Binder design against a Meiothermus protein

The target is a putative nucleotidyltransferase substrate binding domain-containing protein from Meiothermus, possibly just one domain of it.

Target sequence: MARSALVWTPPLGLLGRIHWEDGRVNLKKGGIAAIVGLARVYALEAGSLARPTLERLRAATQARLLPPGEAEDLSEAFLFLSQLRLRHQLTALLRNQTLSNRVAQAALSPREQQMLRQVFLLIRRAQHNLAARFRLQA

Starting minibinder: EAKLSKKEVKELLKELKEGIKERIEALESGVFKNEESKKFKKLNRKIVESILEILKALKKAKKS

Computed backbone of the complex, before any changes:
């Protein structure tokens, strides 16, 4: 089950820039799902019965499996991605468009794009840290 | 290009409520004092405001 946190890596190319596919990026597979998987693995290792992602990250900190700073950053990143995904899906609803987890670059402000890049870099680092801790290939 | 069902709208609203609840719990715990986290919080607040405006517009559109 630890490998489930590593299934979806963030969509980053060379030099750590977002790799836009047809001008879009998937917020779920390399973003939200990655953080959910990381939190689940750490919570299980901590012996926690917590189910909400943020409670799982807190449990990992309490068990000294995850530094408090990393847990804080992952928690805020989870909220950021979830809220971007929700905004995107609700906008598609309003416009009678098909729901998708892929968000167009043009639909994000420059500040949001900058933060999204930082979020993906954070996730990649967290996946590497988890892989190293549990001796898994990332 | 199909209109979303009432069920799909309810699920999206549930995701919003859960996200807000998780954010409030994280803030109340006092765990997040990182300066980078402050920037996340500011941007996230603006995104939530945008979500609420879209929800308002969706409620109007559901009448059609």

All structures and binding effects described here come from computation, and none has been measured.

1. What happens when the binder has arginine in place of Lys3 and phenylalanine in place of Asn44? It ranks worse than the parent sequence, the best design so far, which here is the starting one. Position 3 lies in the opening loop and position 44 in the second helix. Neither design has a reliable placement on the target, so contacts cannot explain the decline.

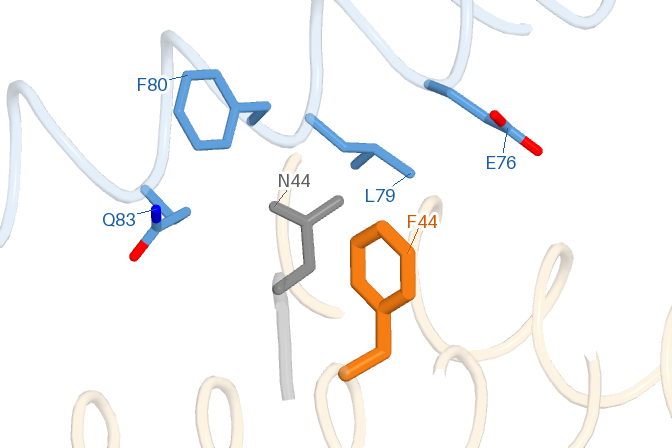
Phenylalanine in place of Asn44 near target Glu76, Leu79, Phe80 and Gln83, with the old side chain gray, the new one orange and target residues blue. Only one of the repeated predictions is pictured each time, with dashes for its possible hydrogen bonds; some don't hold up in repeat predictions, and the text doesn't count them.

2. How does the binder fare with arginine in place of both Lys3 and Ser29? Its rank is about the same. One loop edit preserves a positive charge and the other adds one, but the binder still finds no dependable pose. The parent sequence stays.

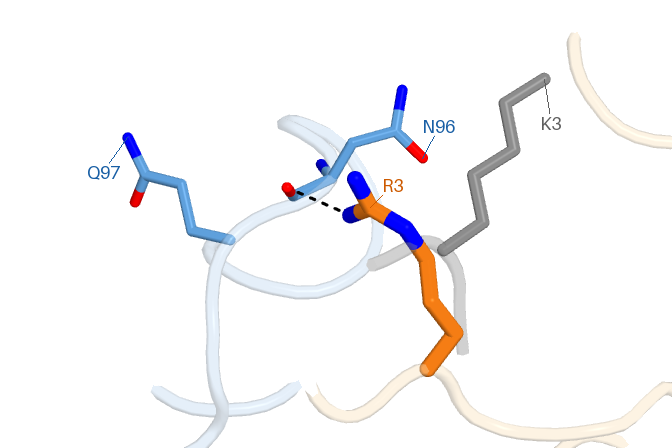
Arginine in place of Lys3, with target Asn96 and Gln97.

3. What follows from serine in place of Leu43 and phenylalanine in place of Asn44? The calculation disfavors the pair, and it is dropped. These neighbors in the binder's second helix trade polar and hydrophobic character, but with the pose still uncertain, no contact accounts for the result.

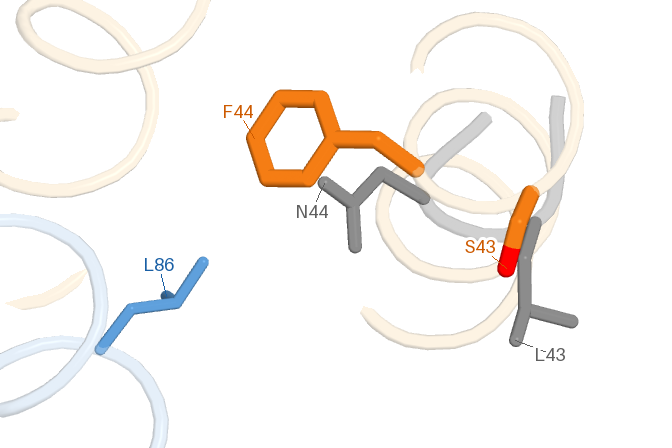
Serine in place of Leu43 and phenylalanine in place of Asn44, overlaid near target Leu86.

4. What is the effect of serine in place of Glu1 and phenylalanine in place of Val9? They are predicted to be tolerated, with no real gain. Removing an acidic side chain at the binder's tip and adding a ring to its first helix leaves the pose unresolved, and neither edit is kept.

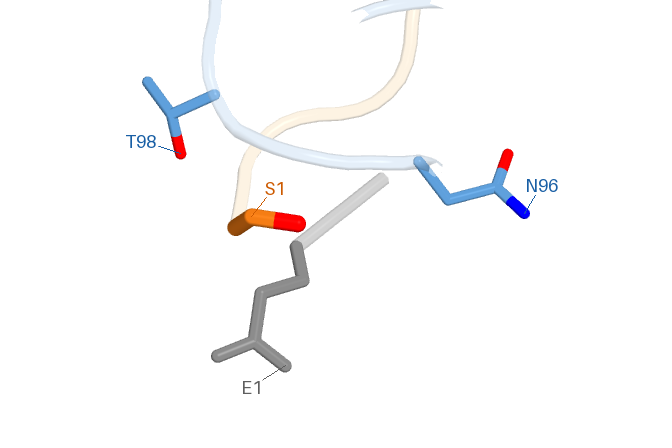
Serine in place of Glu1, with target Asn96 and Thr98.

5. How does the binder respond to histidine in place of Ala2, threonine in place of Leu12, asparagine in place of Arg23 and glycine in place of Ile47? Computed binding goes up, and this becomes the parent sequence. A credible pose appears, with Asn23 of the first helix resting on target Leu79. The other contacts are faint: His2 with target Thr98 and Leu99, Thr12 with target Gln89 and Leu99, and Gly47 with target Gln83 and Arg87. Smaller residues at 23 and 47 may let the helices approach the target, though no edit can be credited alone.

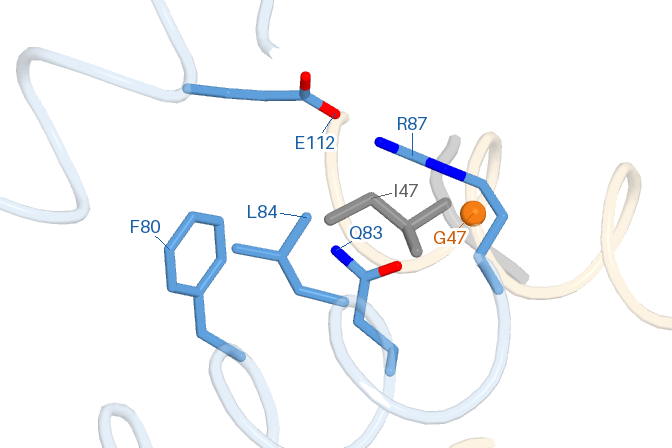
Glycine in place of Ile47, with target Phe80, Gln83, Leu84, Arg87 and Glu112.

6. What comes of methionine in place of Leu4, leucine in place of Phe32, glutamate in place of Ile54 and asparagine in place of Leu55? The variant ranks lower and is set aside. In the parent sequence, the binder's loop residue Leu4 meets target Leu99, and Phe32 meets target Glu76 and Leu79. On the second helix, Ile54 covers target Leu90, Thr91 and Leu94, while Leu55 shares Leu90. The pose now becomes uncertain, plausibly because polar side chains suit that leucine patch poorly.

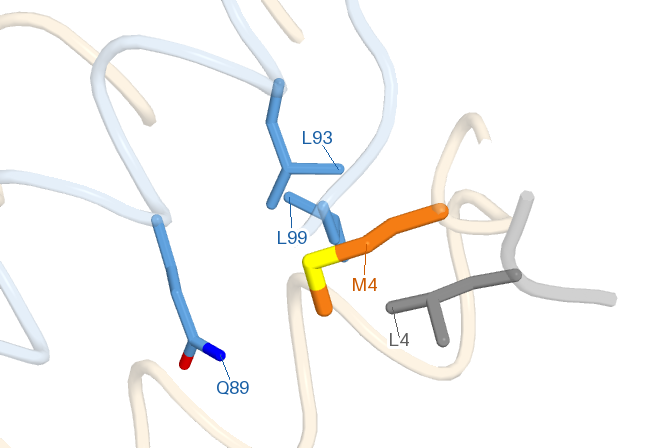
Methionine in place of Leu4, overlaid near target Gln89, Leu93 and Leu99.

7. Where does the binder stand with tyrosine in place of Leu16, threonine in place of both Asn23 and Ala26, and phenylalanine in place of Leu58? It ranks worse, so the parent sequence remains. The original residues all lie against target leucines: Leu16 on Leu86, Asn23 and Ala26 on Leu79, and Leu58 on Leu93 and Leu94. The variant has no trustworthy pose. Rings may crowd these sites, and threonine is less suited to a helix than alanine, but the effects cannot be separated.

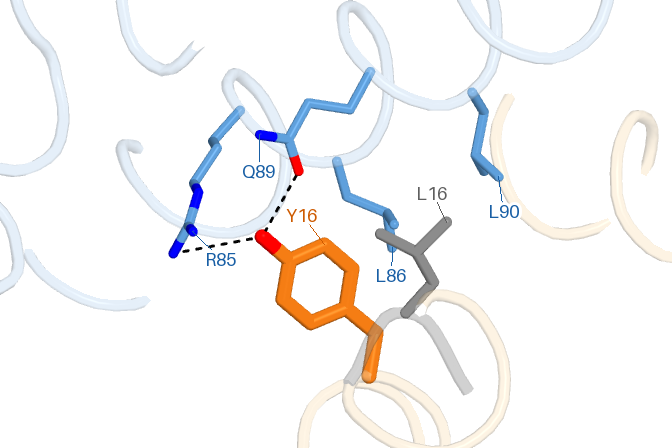
Tyrosine in place of Leu16, with target Arg85, Leu86, Gln89 and Leu90.

8. What happens with asparagine in place of Gly30 and phenylalanine in place of Asn44? The calculation favors them, and both are carried forward. Binder position 30 makes no lasting contact either way. Asn44 only grazed target Leu79, Phe80 and Gln83, whereas Phe44 packs against Leu79 and Gln83 and makes a backbone hydrogen bond to Gln83. Binder Asn23 also gains a hydrogen bond to Gln83, while Ile51 loses contact with it. The ring is the likelier contributor, but its presence in trials 1 and 3 suggests that any benefit depends on an established pose.

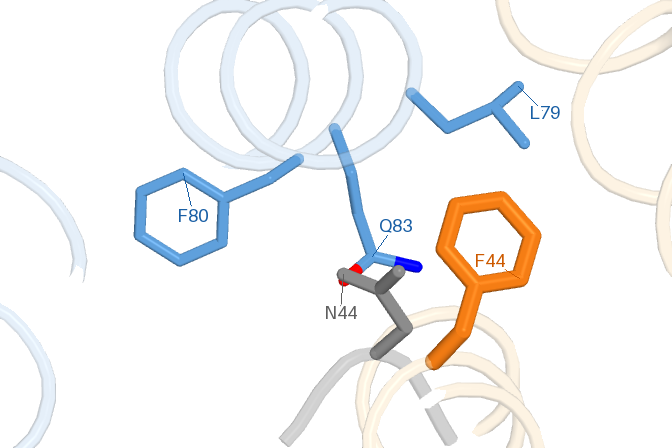
Phenylalanine in place of Asn44, with target Leu79, Phe80 and Gln83.

9. What results from threonine in place of Val48 and arginine in place of Ile51? Computed binding goes down sharply, and both are rejected. On the binder's second helix, Val48 brushed target Gln83, and Ile51 lay against target Leu86 and Arg87. No reliable pose survives. A positive charge beside Arg87 could be repelled, and both edits make this face less hydrophobic.

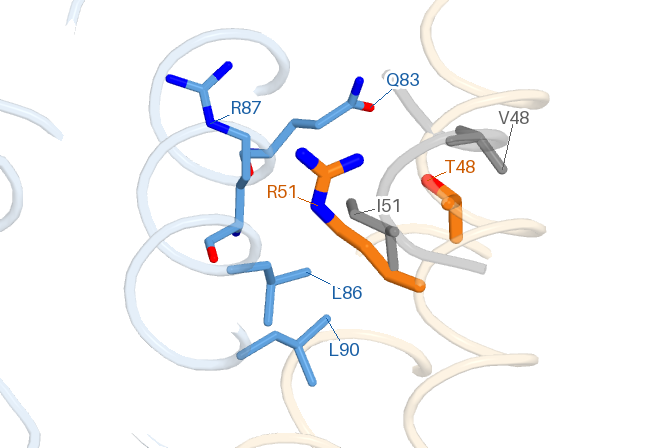
Threonine in place of Val48 and arginine in place of Ile51, with target Gln83, Leu86, Arg87 and Leu90.

10. How does the design do with asparagine in place of Glu1, glutamine in place of Val9, isoleucine in place of Leu13 and phenylalanine in place of Val48? It ranks higher and becomes the parent sequence. Where Val48 hardly reached target Gln83, Phe48 spans Leu79, Ser82, Gln83 and Leu86, probably filling unused space. Binder Asn1 has no steady partner, Gln9 trades a faint contact with target Leu99 for one with Asn96, and Ile13 maintains the packing on target Leu93. The pose also shifts, bringing binder Asn23 and Leu27 onto target Leu79 but costing the hydrogen bond from Asn23 to Gln83, so the ring cannot take sole credit.

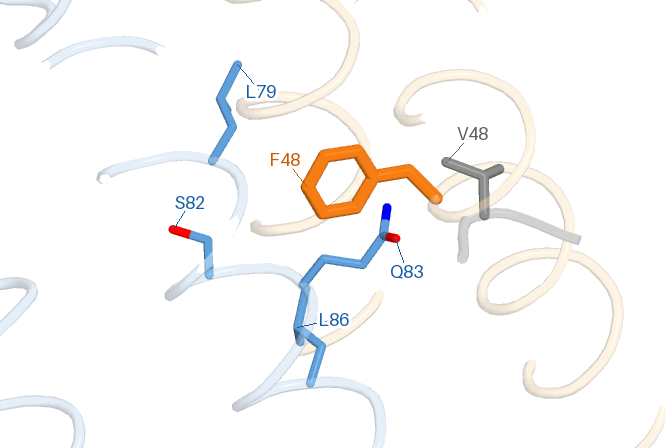
Phenylalanine in place of Val48, with target Leu79, Ser82, Gln83 and Leu86.

11. What do threonine in place of Lys33 and serine in place of Asn34 do? Computed binding goes up by a large margin, and both join the parent sequence. In the loop between the binder's helices, Lys33 had only skimmed target Glu72, while Asn34 formed a hydrogen bond with it. Now both positions make backbone hydrogen bonds to Glu72, and Ser34 adds another. Binder Val31 gains packing on target Leu54, although Ser37 loses its bond to target Glu76. Short polar residues seem to let the loop settle around the carboxylate.

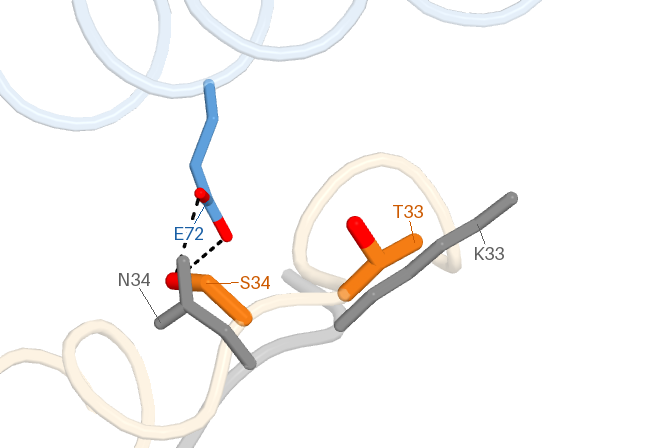
Threonine in place of Lys33 and serine in place of Asn34, with target Glu72.

12. What about arginine in place of Lys3 and valine in place of Lys62? The rank is essentially unchanged, and neither is adopted. Binder Lys3 packed against target Asn96, but Arg3 only brushes Arg95 and Asn96. At the end of the second helix, valine gives up the hydrogen bond from Lys62 to Asn96. These peripheral contacts appear dispensable.

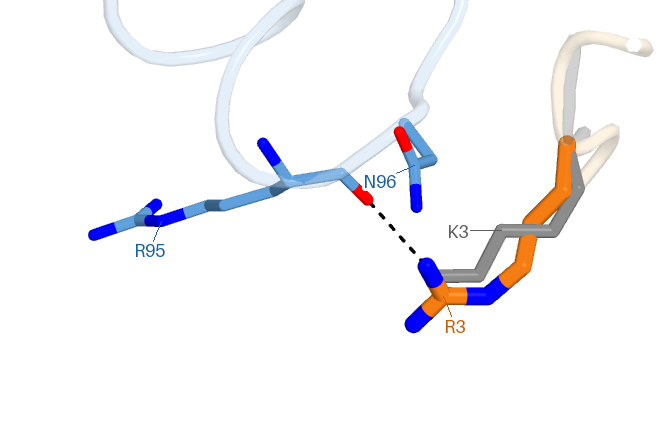
Arginine in place of Lys3, with target Arg95 and Asn96.

13. What is the outcome with alanine in place of His2, arginine in place of Lys3, phenylalanine in place of Leu4 and isoleucine in place of Ala26? The set is predicted to be highly damaging and is discarded. Binder Leu4 had a backbone-to-backbone hydrogen bond with target Asn96 and packed along Asn96 to Thr98. Phe4 lies instead along Thr98 to Ser100 in a shifted pose, and binder positions 2, 3 and 9 also lose Asn96. Ile26 packs more fully on target Leu54 and Leu79, and binder Glu15 gains salt bridges to target Lys28 and Arg85, but these apparently cannot compensate.

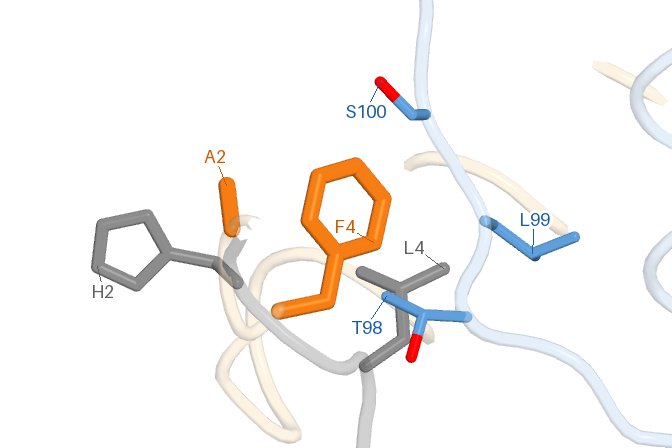
Alanine in place of His2 and phenylalanine in place of Leu4, overlaid near target Thr98, Leu99 and Ser100.

14. How does the binder rank with glutamine in place of Lys3, lysine in place of Leu4, tyrosine in place of Asn30 and threonine in place of Ser34? It ranks far lower, and the parent sequence stands. Gln3 still meets target Asn96, and Lys4 makes a backbone hydrogen bond there but packs only against Thr98. Binder position 30 moves from target Arg58 to Leu54 and Ser75. Thr34 loses both of serine's hydrogen bonds to target Glu72, perhaps because its extra methyl disturbs the loop. That loss is a likely contributor, though it is not isolated.

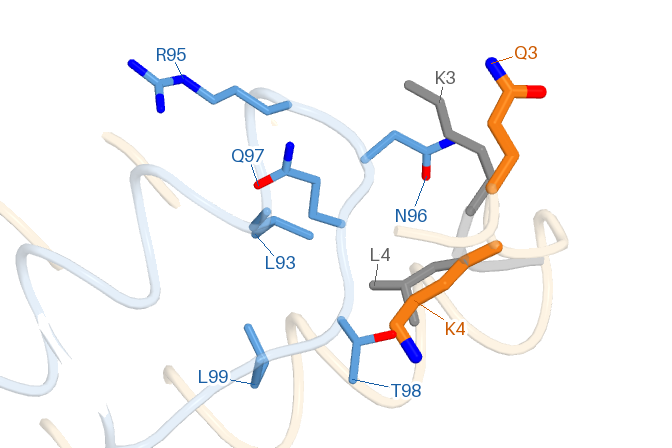
Glutamine in place of Lys3 and lysine in place of Leu4, with target Leu93 and Arg95 through Leu99.

15. What happens with arginine in place of both Lys3 and Ser29, glutamate in place of Val31 and methionine in place of Ile51? Computed binding holds about level, so none is kept. Binder Arg29 forms a salt bridge with target Glu55, replacing serine's hydrogen bond there and its packing on Leu54. Met51 extends beyond target Leu86 to Gln83, Arg87 and Leu90. However, Glu31 only grazes target Arg58, where valine packed against Leu54, Leu57, Arg58 and Ala71, and Arg3 loosens the contact with Asn96. Gains and losses may cancel.

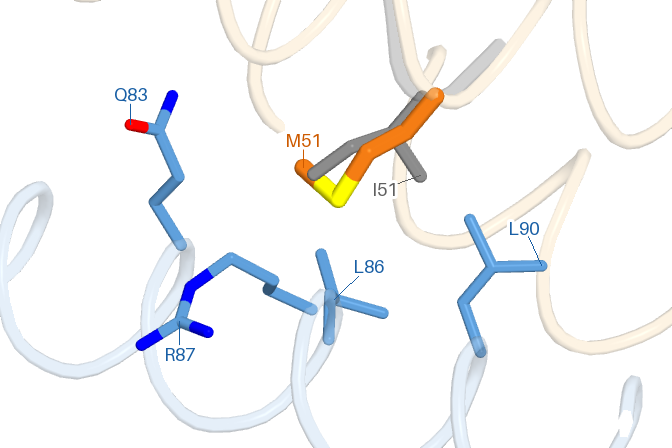
Methionine in place of Ile51, with target Gln83, Leu86, Arg87 and Leu90.

16. What follows from arginine in place of Ser29 and glutamate in place of Ile54? The calculation strongly disfavors the pair, and it is dropped. Binder Arg29 again bridges to target Glu55, while binder Leu27 and Val31 lose hydrophobic contacts. Glu54 still lies against target Leu90, as isoleucine did, but puts a charge on a nonpolar surface. Glutamate is the stronger suspect, since it also features in trial 6 and Arg29 appears in two neutral variants.

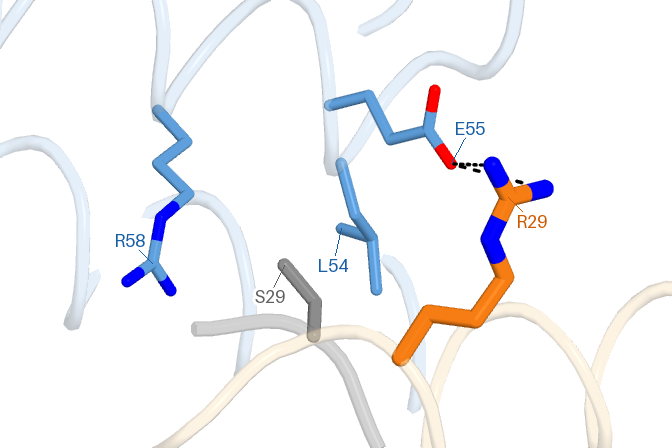
Arginine in place of Ser29, with target Leu54, Glu55 and Arg58.

The best design overall comes from trial 11. It combines the edits of trials 5, 8, 10 and 11, ranks far better than the start and has a confidently predicted interface.

Final sequence: NHKLSKKEQKETIKELKEGIKENIEALESNVFTSEESKKFKKLFRKGFESILEILKALKKAKKS

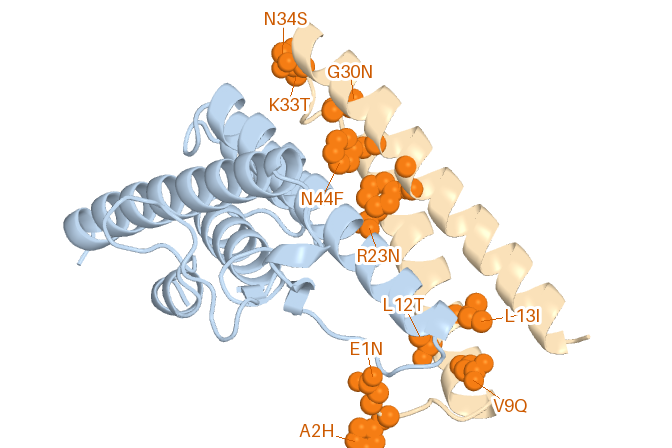
The final complex, with the target pale blue, the binder pale orange and side chains that differ from the start as orange spheres.

The predictions favor a hydrophobic binder face along the target's helix from Leu79 to Leu94. That means phenylalanines at binder positions 44 and 48 over Leu79 and Gln83, aliphatic side chains at 16 and 51 on Leu86, and more at 13, 54, 55 and 58 on Leu90, Leu93 and Leu94. Asn23 and Gly47 may help by leaving room. At one end, the favored binder loop has short polar Thr33 and Ser34 bonding to target Glu72, with Val31 and Phe32 covering target Leu54. At the other, binder Leu4 and Gln9 hold target Asn96.

The calculations argue against charges at binder positions 51 and 54, against threonine or other added bulk at 34, and against a ring or a charge at 4. Extra salt bridges bring no predicted gain in the variants that form them. Because every trial combines edits, these preferences for individual positions remain inferences.